# Designing a nanobody against a RelE/ParE family toxin

The target is a type II toxin-antitoxin system RelE/ParE family toxin from Alphaproteobacteria.

Target sequence: MPLEILRSPAAEADLFDIWAFIAEDSVSAADRHLRRLMEVLHTLAAAPAMGRERGELAPGLRSFPVGNYALYYRIEGNSLILVRALNAARQAEPDLFID

Starting nanobody, numbered sequentially along the chain: QVQLQESGGGLVQAGGSLRLSCAVSGSISSIFVYGWYRQAPGKQREFVASILGESNPKYRDSVKGRFTISRDNAKNTVYLQMNSLKPEDTAVYYCNADDFLGPFFGEGLPYWGQGTQVTVSS

Predicted starting complex, target first:
């Protein structure tokens, strides 16, 4: 039984930023990319241990790469919480996962 | 269940300003993203500006600094303030509303207005 997917306000803003960046060139490509990210998120909800443990960034944090981006999430009870969605080339630091 | 009505388009000289309005009515409680798109003849519809929630605006680079998207929640109206207009801004402008992630979680449908013509003469 897959976990319920929840999204932090920061994660929603991240997804919007990703969409807007791509949409400048093509709205259909932006929509397709967001669909791919959400499909991966659903896969993680069914198998949450697939992501790499990133306890060095925040307690319980996991990450999973999707193309040029990485999804950062944690498990709380019966929920998968998407914490951030960031460009994979960006150096991840603990201050990105506070709040 | 949601209706969008654009207004404020027209003919303006280059360098001029226009303010587009999008009146939103109906069951809007699940709508989180409002946006403006434009389509010139023979071209694909392109993103212009969007706002997530109450205060997170995004713009295409070519309009950044000239256009401002805003919301008036008391009036259920979305605005696009267009300054320093150029002939290449000539297009039909469409208002859009969506639960940005809803279609991927089985919620919400995108809603579109009918469009308003903006013509910028050189």
């Amino acid at each position: 039984m897959p976990l319920e997917i929840l999204r932090s306000p920061a994660a929603e803003a991240d997804l919007f930023d990703i969409w807007a960046f791509i949409a400048e060139d093509s709205v259909s490509a932006a929509d397709r990319h967001l669909r791919r990210l959400m499909e991966v998120l659903h896969t993680l909800a069914a198998a949450p241990a697939m992501g790499r443990e990133r306890g060095e960034l925040a307690p319980g944090l996991r990450s999973f790469p999707v193309g040029n981006y990485a999804l950062y999430y944690r498990i709380e009870g019966n929920s998968l919480i998407l914490v951030r969605a960031l460009n994979a080339a960006r150096q991840a630091e603990p201050d990105l996962f506070i709040d | 269940q949601v209706q969008l009505q654009e207004s404020g388009g027209g003919l303006v000289q280059a360098g001029g300003s226009l303010r587009l309005s999008c009146a939103v009515s109906g069951s809007i409680s699940s709508i989180f993203v409002y946006g403006w798109y434009r389509q010139a003849p023979g071209k694909q519809r392109e993103f212009v500006a969007s706002i997530l929630g109450e205060s997170n605006p995004k713009y295409r680079d070519s309009v950044k600094g000239r256009f401002t998207i805003s919301r008036d929640n008391a009036k259920n109206t979305v605005y696009l303030q267009m300054n320093s207009l150029k002939p290449e801004d000539t297009a039909v402008y469409y208002c859009n509303a969506d639960d940005f992630l809803g279609p991927f979680f089985g919620e919400g449908l995108p809603y579109w207005g009918q469009g308003t013509q903006v013509t910028v003469s050189s």

All structures and binding effects here are computed predictions, not experimental measurements.

## The aromatic contacts of CDR3

Problem: In candidate 1, what does L52->F/F100->M do? Binder L52 in CDR2 rests on target F16, while F100 in CDR3 lies against target L15, F16, W19 and L34.

Solution: The pair is predicted to be deleterious. No reliable binding pose emerges, so the cause is uncertain, but flexible methionine may fill this hydrophobic patch less well than a ring.

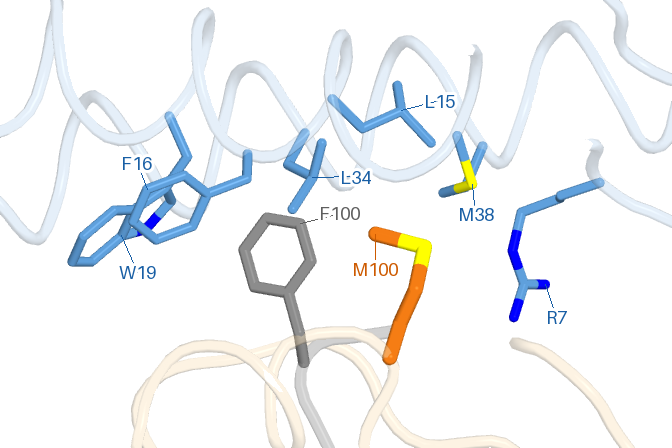
Binder F100->M near target L15, F16, W19 and L34, with the old side chain gray, the new one orange and target residues blue. Here and below, any dashes link polar atoms that lie close in one sampled model; a bond that most other predictions lack is treated as absent in the text.

Problem: How does candidate 2, L52->R/F100->L/F104->W, fare? It alters the same two binder positions plus F104, which touches target L34, R35 and M38.

Solution: Predicted affinity decreases, and the binder cannot be placed with confidence. A charge beside target F16 or the reshaped CDR3 side chains could be responsible.

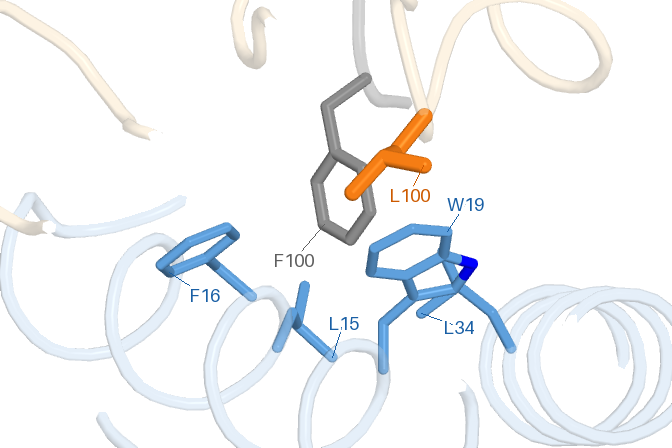
Binder F100->L beside target L15, F16, W19 and L34.

Problem: What follows from V33->L/S50->L/F105->D in candidate 3? Binder V33 in CDR1 grazes target F16, S50 in CDR2 sits against it, and F105 meets target I5, R7, M38 and H42.

Solution: The set is predicted to be harmful, so the starting design remains the baseline. The pose is unresolved, but the leucines might crowd target F16, and aspartate offers little nonpolar surface.

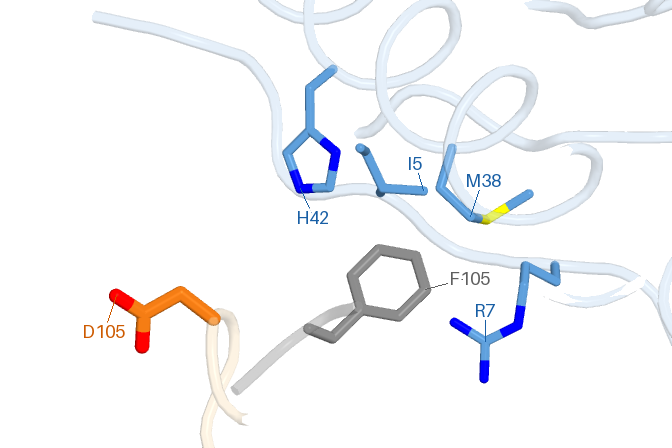
Binder F105->D, overlaid on the earlier pose, with target I5, R7, M38 and H42.

## CDR2 beside target F16 and D17

Problem: What is the effect of N56->H/D98->N in candidate 4? Binder N56 in CDR2 touches target F16, while D98 in CDR3 has no lasting contact.

Solution: Predicted affinity increases greatly, making this the baseline. H56 lies against target A13 and F16 and hydrogen-bonds to D17. N98 makes no stable contact, and binder F105 loses target M38. A ring that both packs and hydrogen-bonds plausibly suits this spot, although the two mutations are not separated.

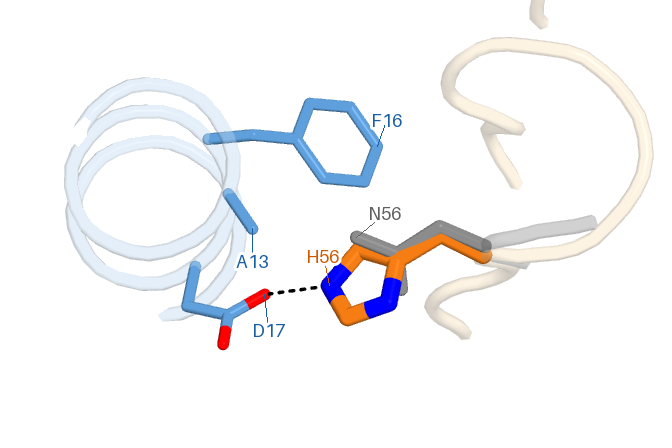
Binder N56->H with target A13, F16 and D17.

Problem: How does candidate 5, H56->Y/D99->P/E107->D, compare? Binder H56 engages target A13, F16 and D17, and neither CDR3 residue has a steady partner.

Solution: It is predicted to be neutral and is not kept. Y56 preserves those contacts, including the hydrogen bond, suggesting that another polar ring can serve. P99 and D107 gain no partners, while nearby CDR3 contacts rearrange.

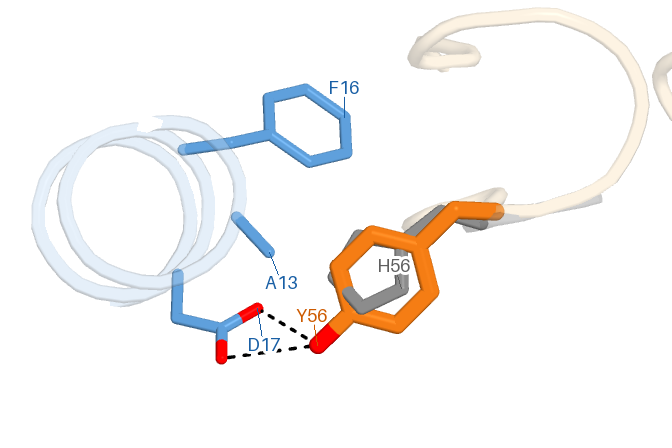
Binder H56->Y with target A13, F16 and D17.

Problem: What happens with H56->N/F100->V in candidate 6? Binder H56 hydrogen-bonds to target D17, and F100 covers target L15, F16, W19 and L34.

Solution: The pair is expected to reduce affinity sharply, and it yields no dependable pose. Removing two rings that flank target F16 may leave too little packing.

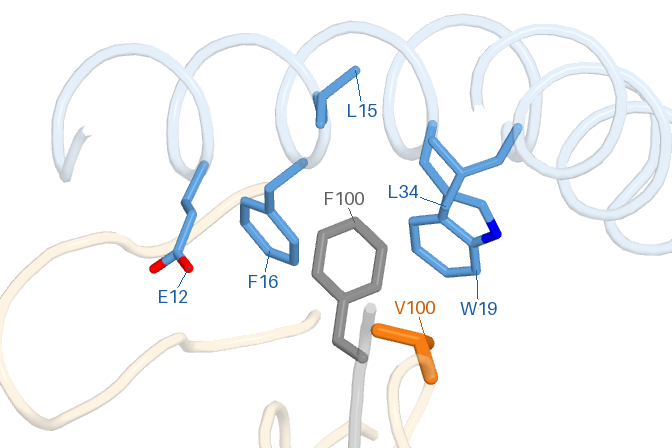
Binder F100->V, overlaid on the earlier pose, with target L15, F16, W19 and L34.

Problem: Where does I28->T/H56->N leave candidate 7? Binder I28 in CDR1 has no regular contact, whereas H56 meets target A13, F16 and D17.

Solution: Predicted affinity decreases. N56 touches only target F16, T28 contacts nothing steadily, and binder F105 regains target M38. Because N98 is still present, histidine probably supplies at least part of candidate 4's gain.

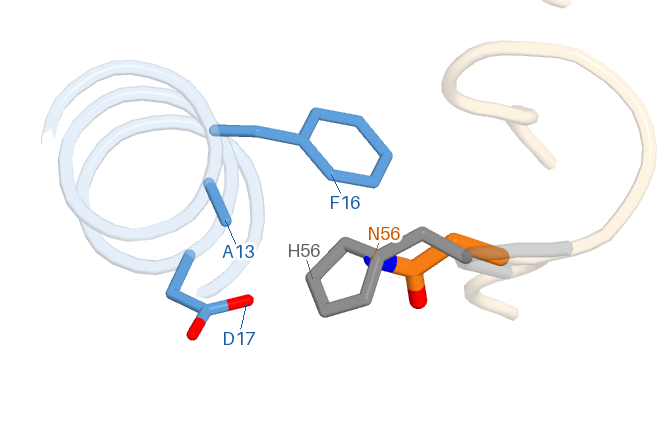
Binder H56->N with target A13, F16 and D17.

## The far end of CDR3

Problem: What does E54->D/F105->W do in candidate 8? Binder E54 in CDR2 has no stable partner, and F105 touches target L34 in the baseline.

Solution: The pair is predicted to be harmless but no better, and is set aside. W105 meets target M38 instead, and D54 gains nothing, so the larger ring may simply trade one hydrophobic contact for another.

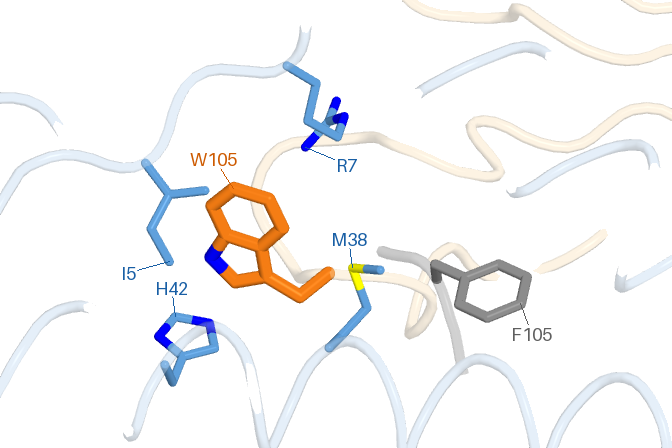
Binder F105->W with target I5, R7, M38 and H42, the old binder overlaid on the new pose.

Problem: How does candidate 9, E107->D/P110->D, fare? Neither of these binder CDR3 residues consistently touches the target.

Solution: It is expected to enhance affinity greatly and becomes the baseline. Neither aspartate makes a steady contact, but binder F104 now settles on target L34, R35 and M38. Binder F105 loses target L34, and L101 loses a backbone hydrogen bond to target R7. The effect seems indirect, perhaps because replacing proline lets the loop rearrange.

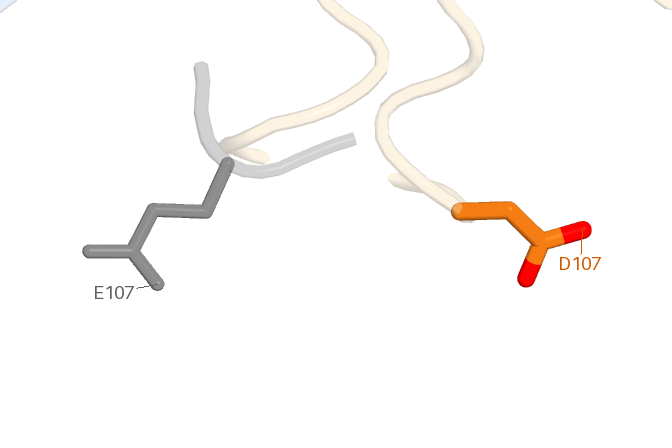
Binder E107->D, the old binder overlaid on the new pose, with no target residue near enough to draw.

## The target's helical face

Problem: What comes of L52->K/K58->T in candidate 10? Binder L52 touches target A13 and F16, while K58, also in CDR2, lies along target F16 and A20 and forms a salt bridge with D17.

Solution: The pair is predicted to be strongly deleterious. The binder shifts, bringing K52 to target W19 and leaving T58 without a partner, while framework F47 loses target W19 and A23. The original leucine and salt bridge probably help hold the binder in register.

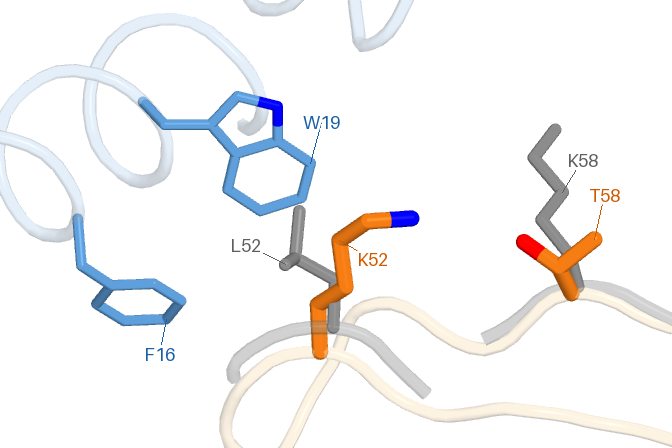
Binder L52->K/K58->T with target F16 and W19, the old binder overlaid on the new pose.

Problem: What about I51->W/F100->L/F104->D in candidate 11? Binder I51 in CDR2 brushes target F16, F100 meets target L15, F16 and L34, and F104 meets target L34, R35 and M38.

Solution: Predicted affinity decreases steeply, with no trustworthy pose. Losing two aromatic rings may strip away hydrophobic packing, though bulky W51 could also distort CDR2.

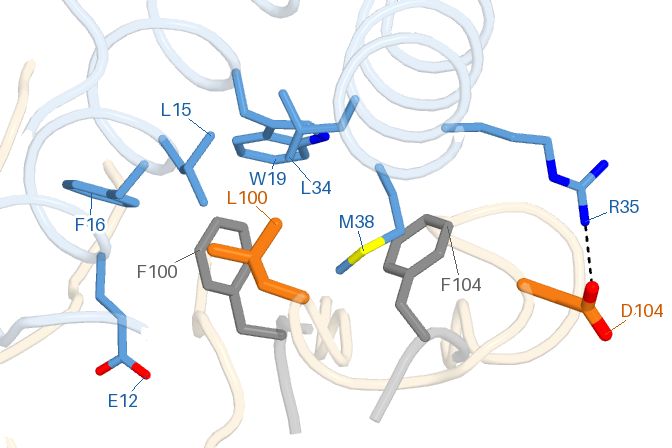
Binder F100->L/F104->D with target L15, F16, L34, R35 and M38.

Problem: How does F100->P/L101->E affect candidate 12? These binder neighbours both touch target L15 and L34, with F100 also reaching target F16 and L101 target E12.

Solution: The pair is predicted to be very harmful, and the pose is uncertain. Proline may bend the loop, while glutamate would put a negative charge among leucines and near target E12.

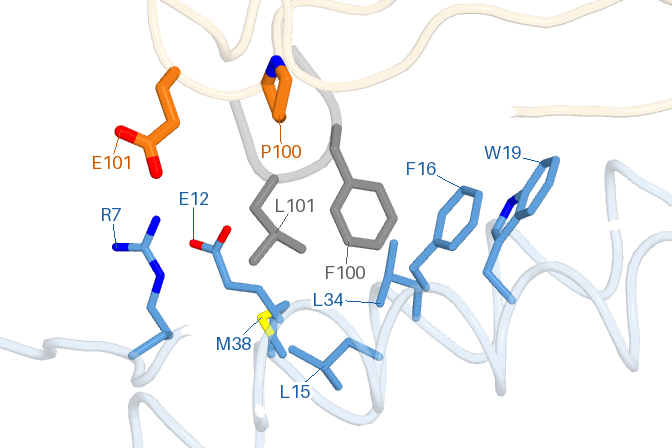
Binder F100->P/L101->E, overlaid on the earlier pose, with target E12, L15, F16 and L34.

Problem: What does K58->Y/F104->Y do in candidate 13? Binder K58 pairs with target D17, and F104 rests on target L34, R35 and M38.

Solution: It is expected to reduce affinity greatly. Y58 touches target F16, A20 and F21 but forms no salt bridge, Y104 disengages, and binder F47 loses target W19 and A23. The missing charge, the added hydroxyl at 104, or both may be responsible.

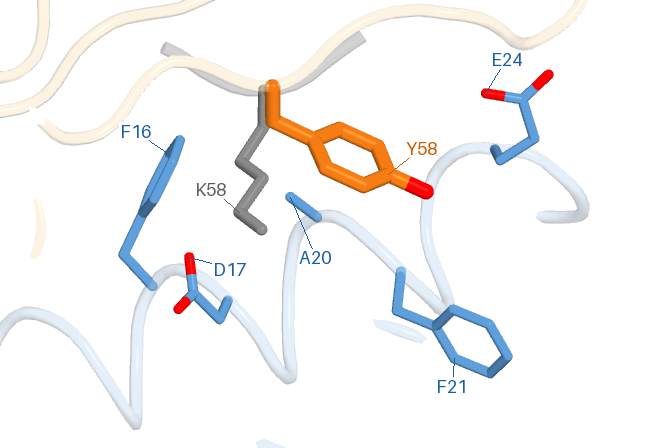
Binder K58->Y with target F16, D17, A20 and F21.

Problem: How does candidate 14, S50->Y/F100->Y/F105->S, compare? Binder S50 touches target F16, F100 meets target L15, F16 and L34, and F105 is modelled here against target I5, R7, M38 and H42.

Solution: The set is predicted to be highly deleterious. Without a credible pose the cause is unclear, but tyrosine may not fit at 50, and serine gives up a ring at 105.

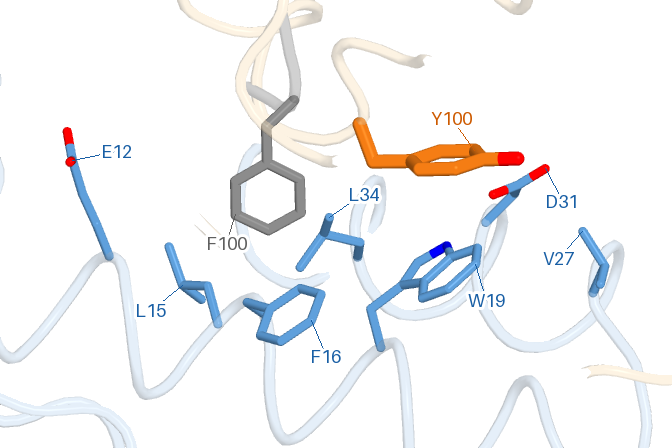
Binder F100->Y with target L15, F16, W19 and L34.

## The edges of the binding loops

Problem: What follows from H56->Y/G108->D in candidate 15? Binder H56 contacts target A13, F16 and D17, while G108 in CDR3 has no lasting contact.

Solution: Predicted affinity decreases. Y56 keeps histidine's partners and D108 finds none, but binder L52 loses target A13 and L101 loses target E12. Since candidate 5 tolerates Y56, losing a flexible glycine is the likelier cause.

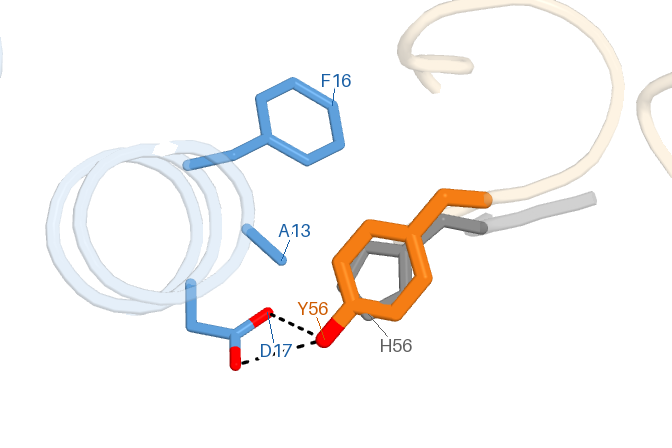
Binder H56->Y beside target A13, F16 and D17.

Problem: What happens with H56->N/D107->E/D110->P in candidate 16? Of these binder residues, only H56 steadily touches the target, at A13, F16 and D17.

Solution: These reversions are predicted to be very harmful. N56 retains only target F16, E107 skims target R35, P110 has no partner, and binder F104 loses target L34 and R35. Only D98->N remains, so it seems insufficient to explain the earlier gains.

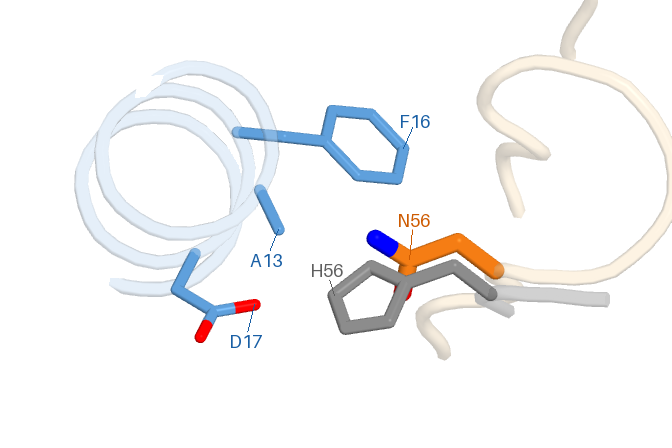
Binder H56->N beside target A13, F16 and D17.

Problem: How does candidate 17, F32->L/S55->D/F105->W, fare? Binder F32 in CDR1 and S55 in CDR2 lack steady contacts, while F105 meets target I5, R7, M38 and H42.

Solution: It is predicted to be beneficial and becomes the baseline. W105 lies against target D31, L34 and R35, with a backbone hydrogen bond to R35. L32 grazes target E12, and D55 has no partner. Binder R60 gains a hydrogen bond to the backbone of target E24, while binder F100 and F104 release target L34. Tryptophan brings no evident gain in candidate 8, so any benefit may depend on the altered loop or the accompanying mutations.

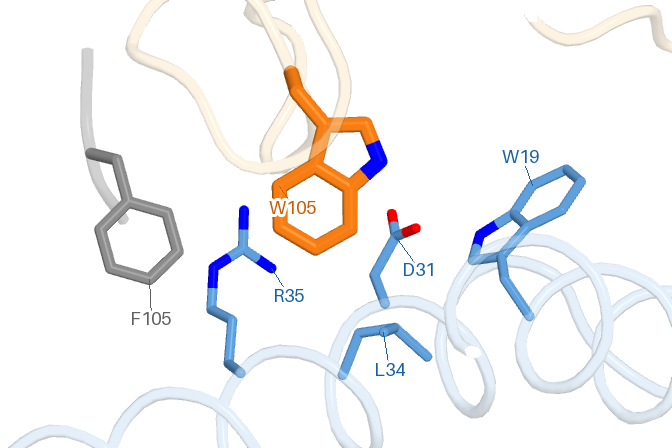
Binder F105->W with target W19, D31, L34 and R35, the old binder overlaid on the new pose.

## The whole interface

Candidate 17 is the best design overall, with predicted affinity far above the starting design's and a confidently modelled interface. It carries F32->L/S55->D/N56->H/D98->N/F105->W/E107->D/P110->D.

Its sequence: QVQLQESGGGLVQAGGSLRLSCAVSGSISSILVYGWYRQAPGKQREFVASILGEDHPKYRDSVKGRFTISRDNAKNTVYLQMNSLKPEDTAVYYCNANDFLGPFWGDGLDYWGQGTQVTVSS

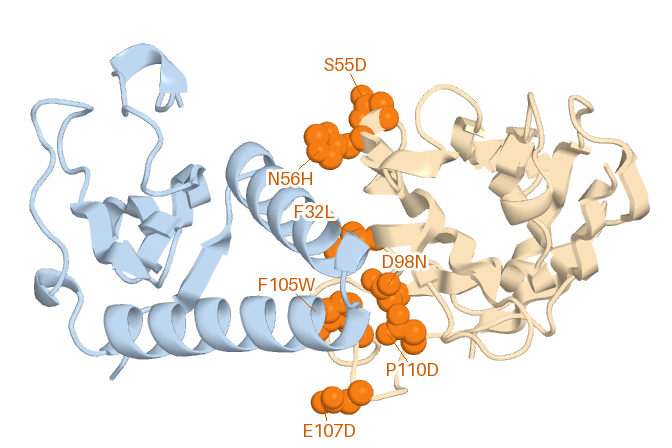
The final complex, with the target pale blue, the binder pale orange and side chains that differ from the start as orange spheres.

The predictions favor a binder that surrounds target F16 with V33, a small S50, and hydrophobic L52 and F100. Target D17 is best served by a hydrogen-bonding ring at binder position 56 and a positive charge at 58. In the framework, Y37 and F47 cover target V27, W19 and A23, and R60 forms a salt bridge with target E24.

In CDR3, the predictions favor hydrophobic L101 and W105 around target L34, together with aspartates at 107 and 110, with D107 ultimately pairing with target R35.

They argue against replacing binder F100, enlarging S50, removing the charge at 58, or placing charges at 52, 101, 104, 105 or 108. Each warning comes from combined mutations, so the cost of any single change remains an inference.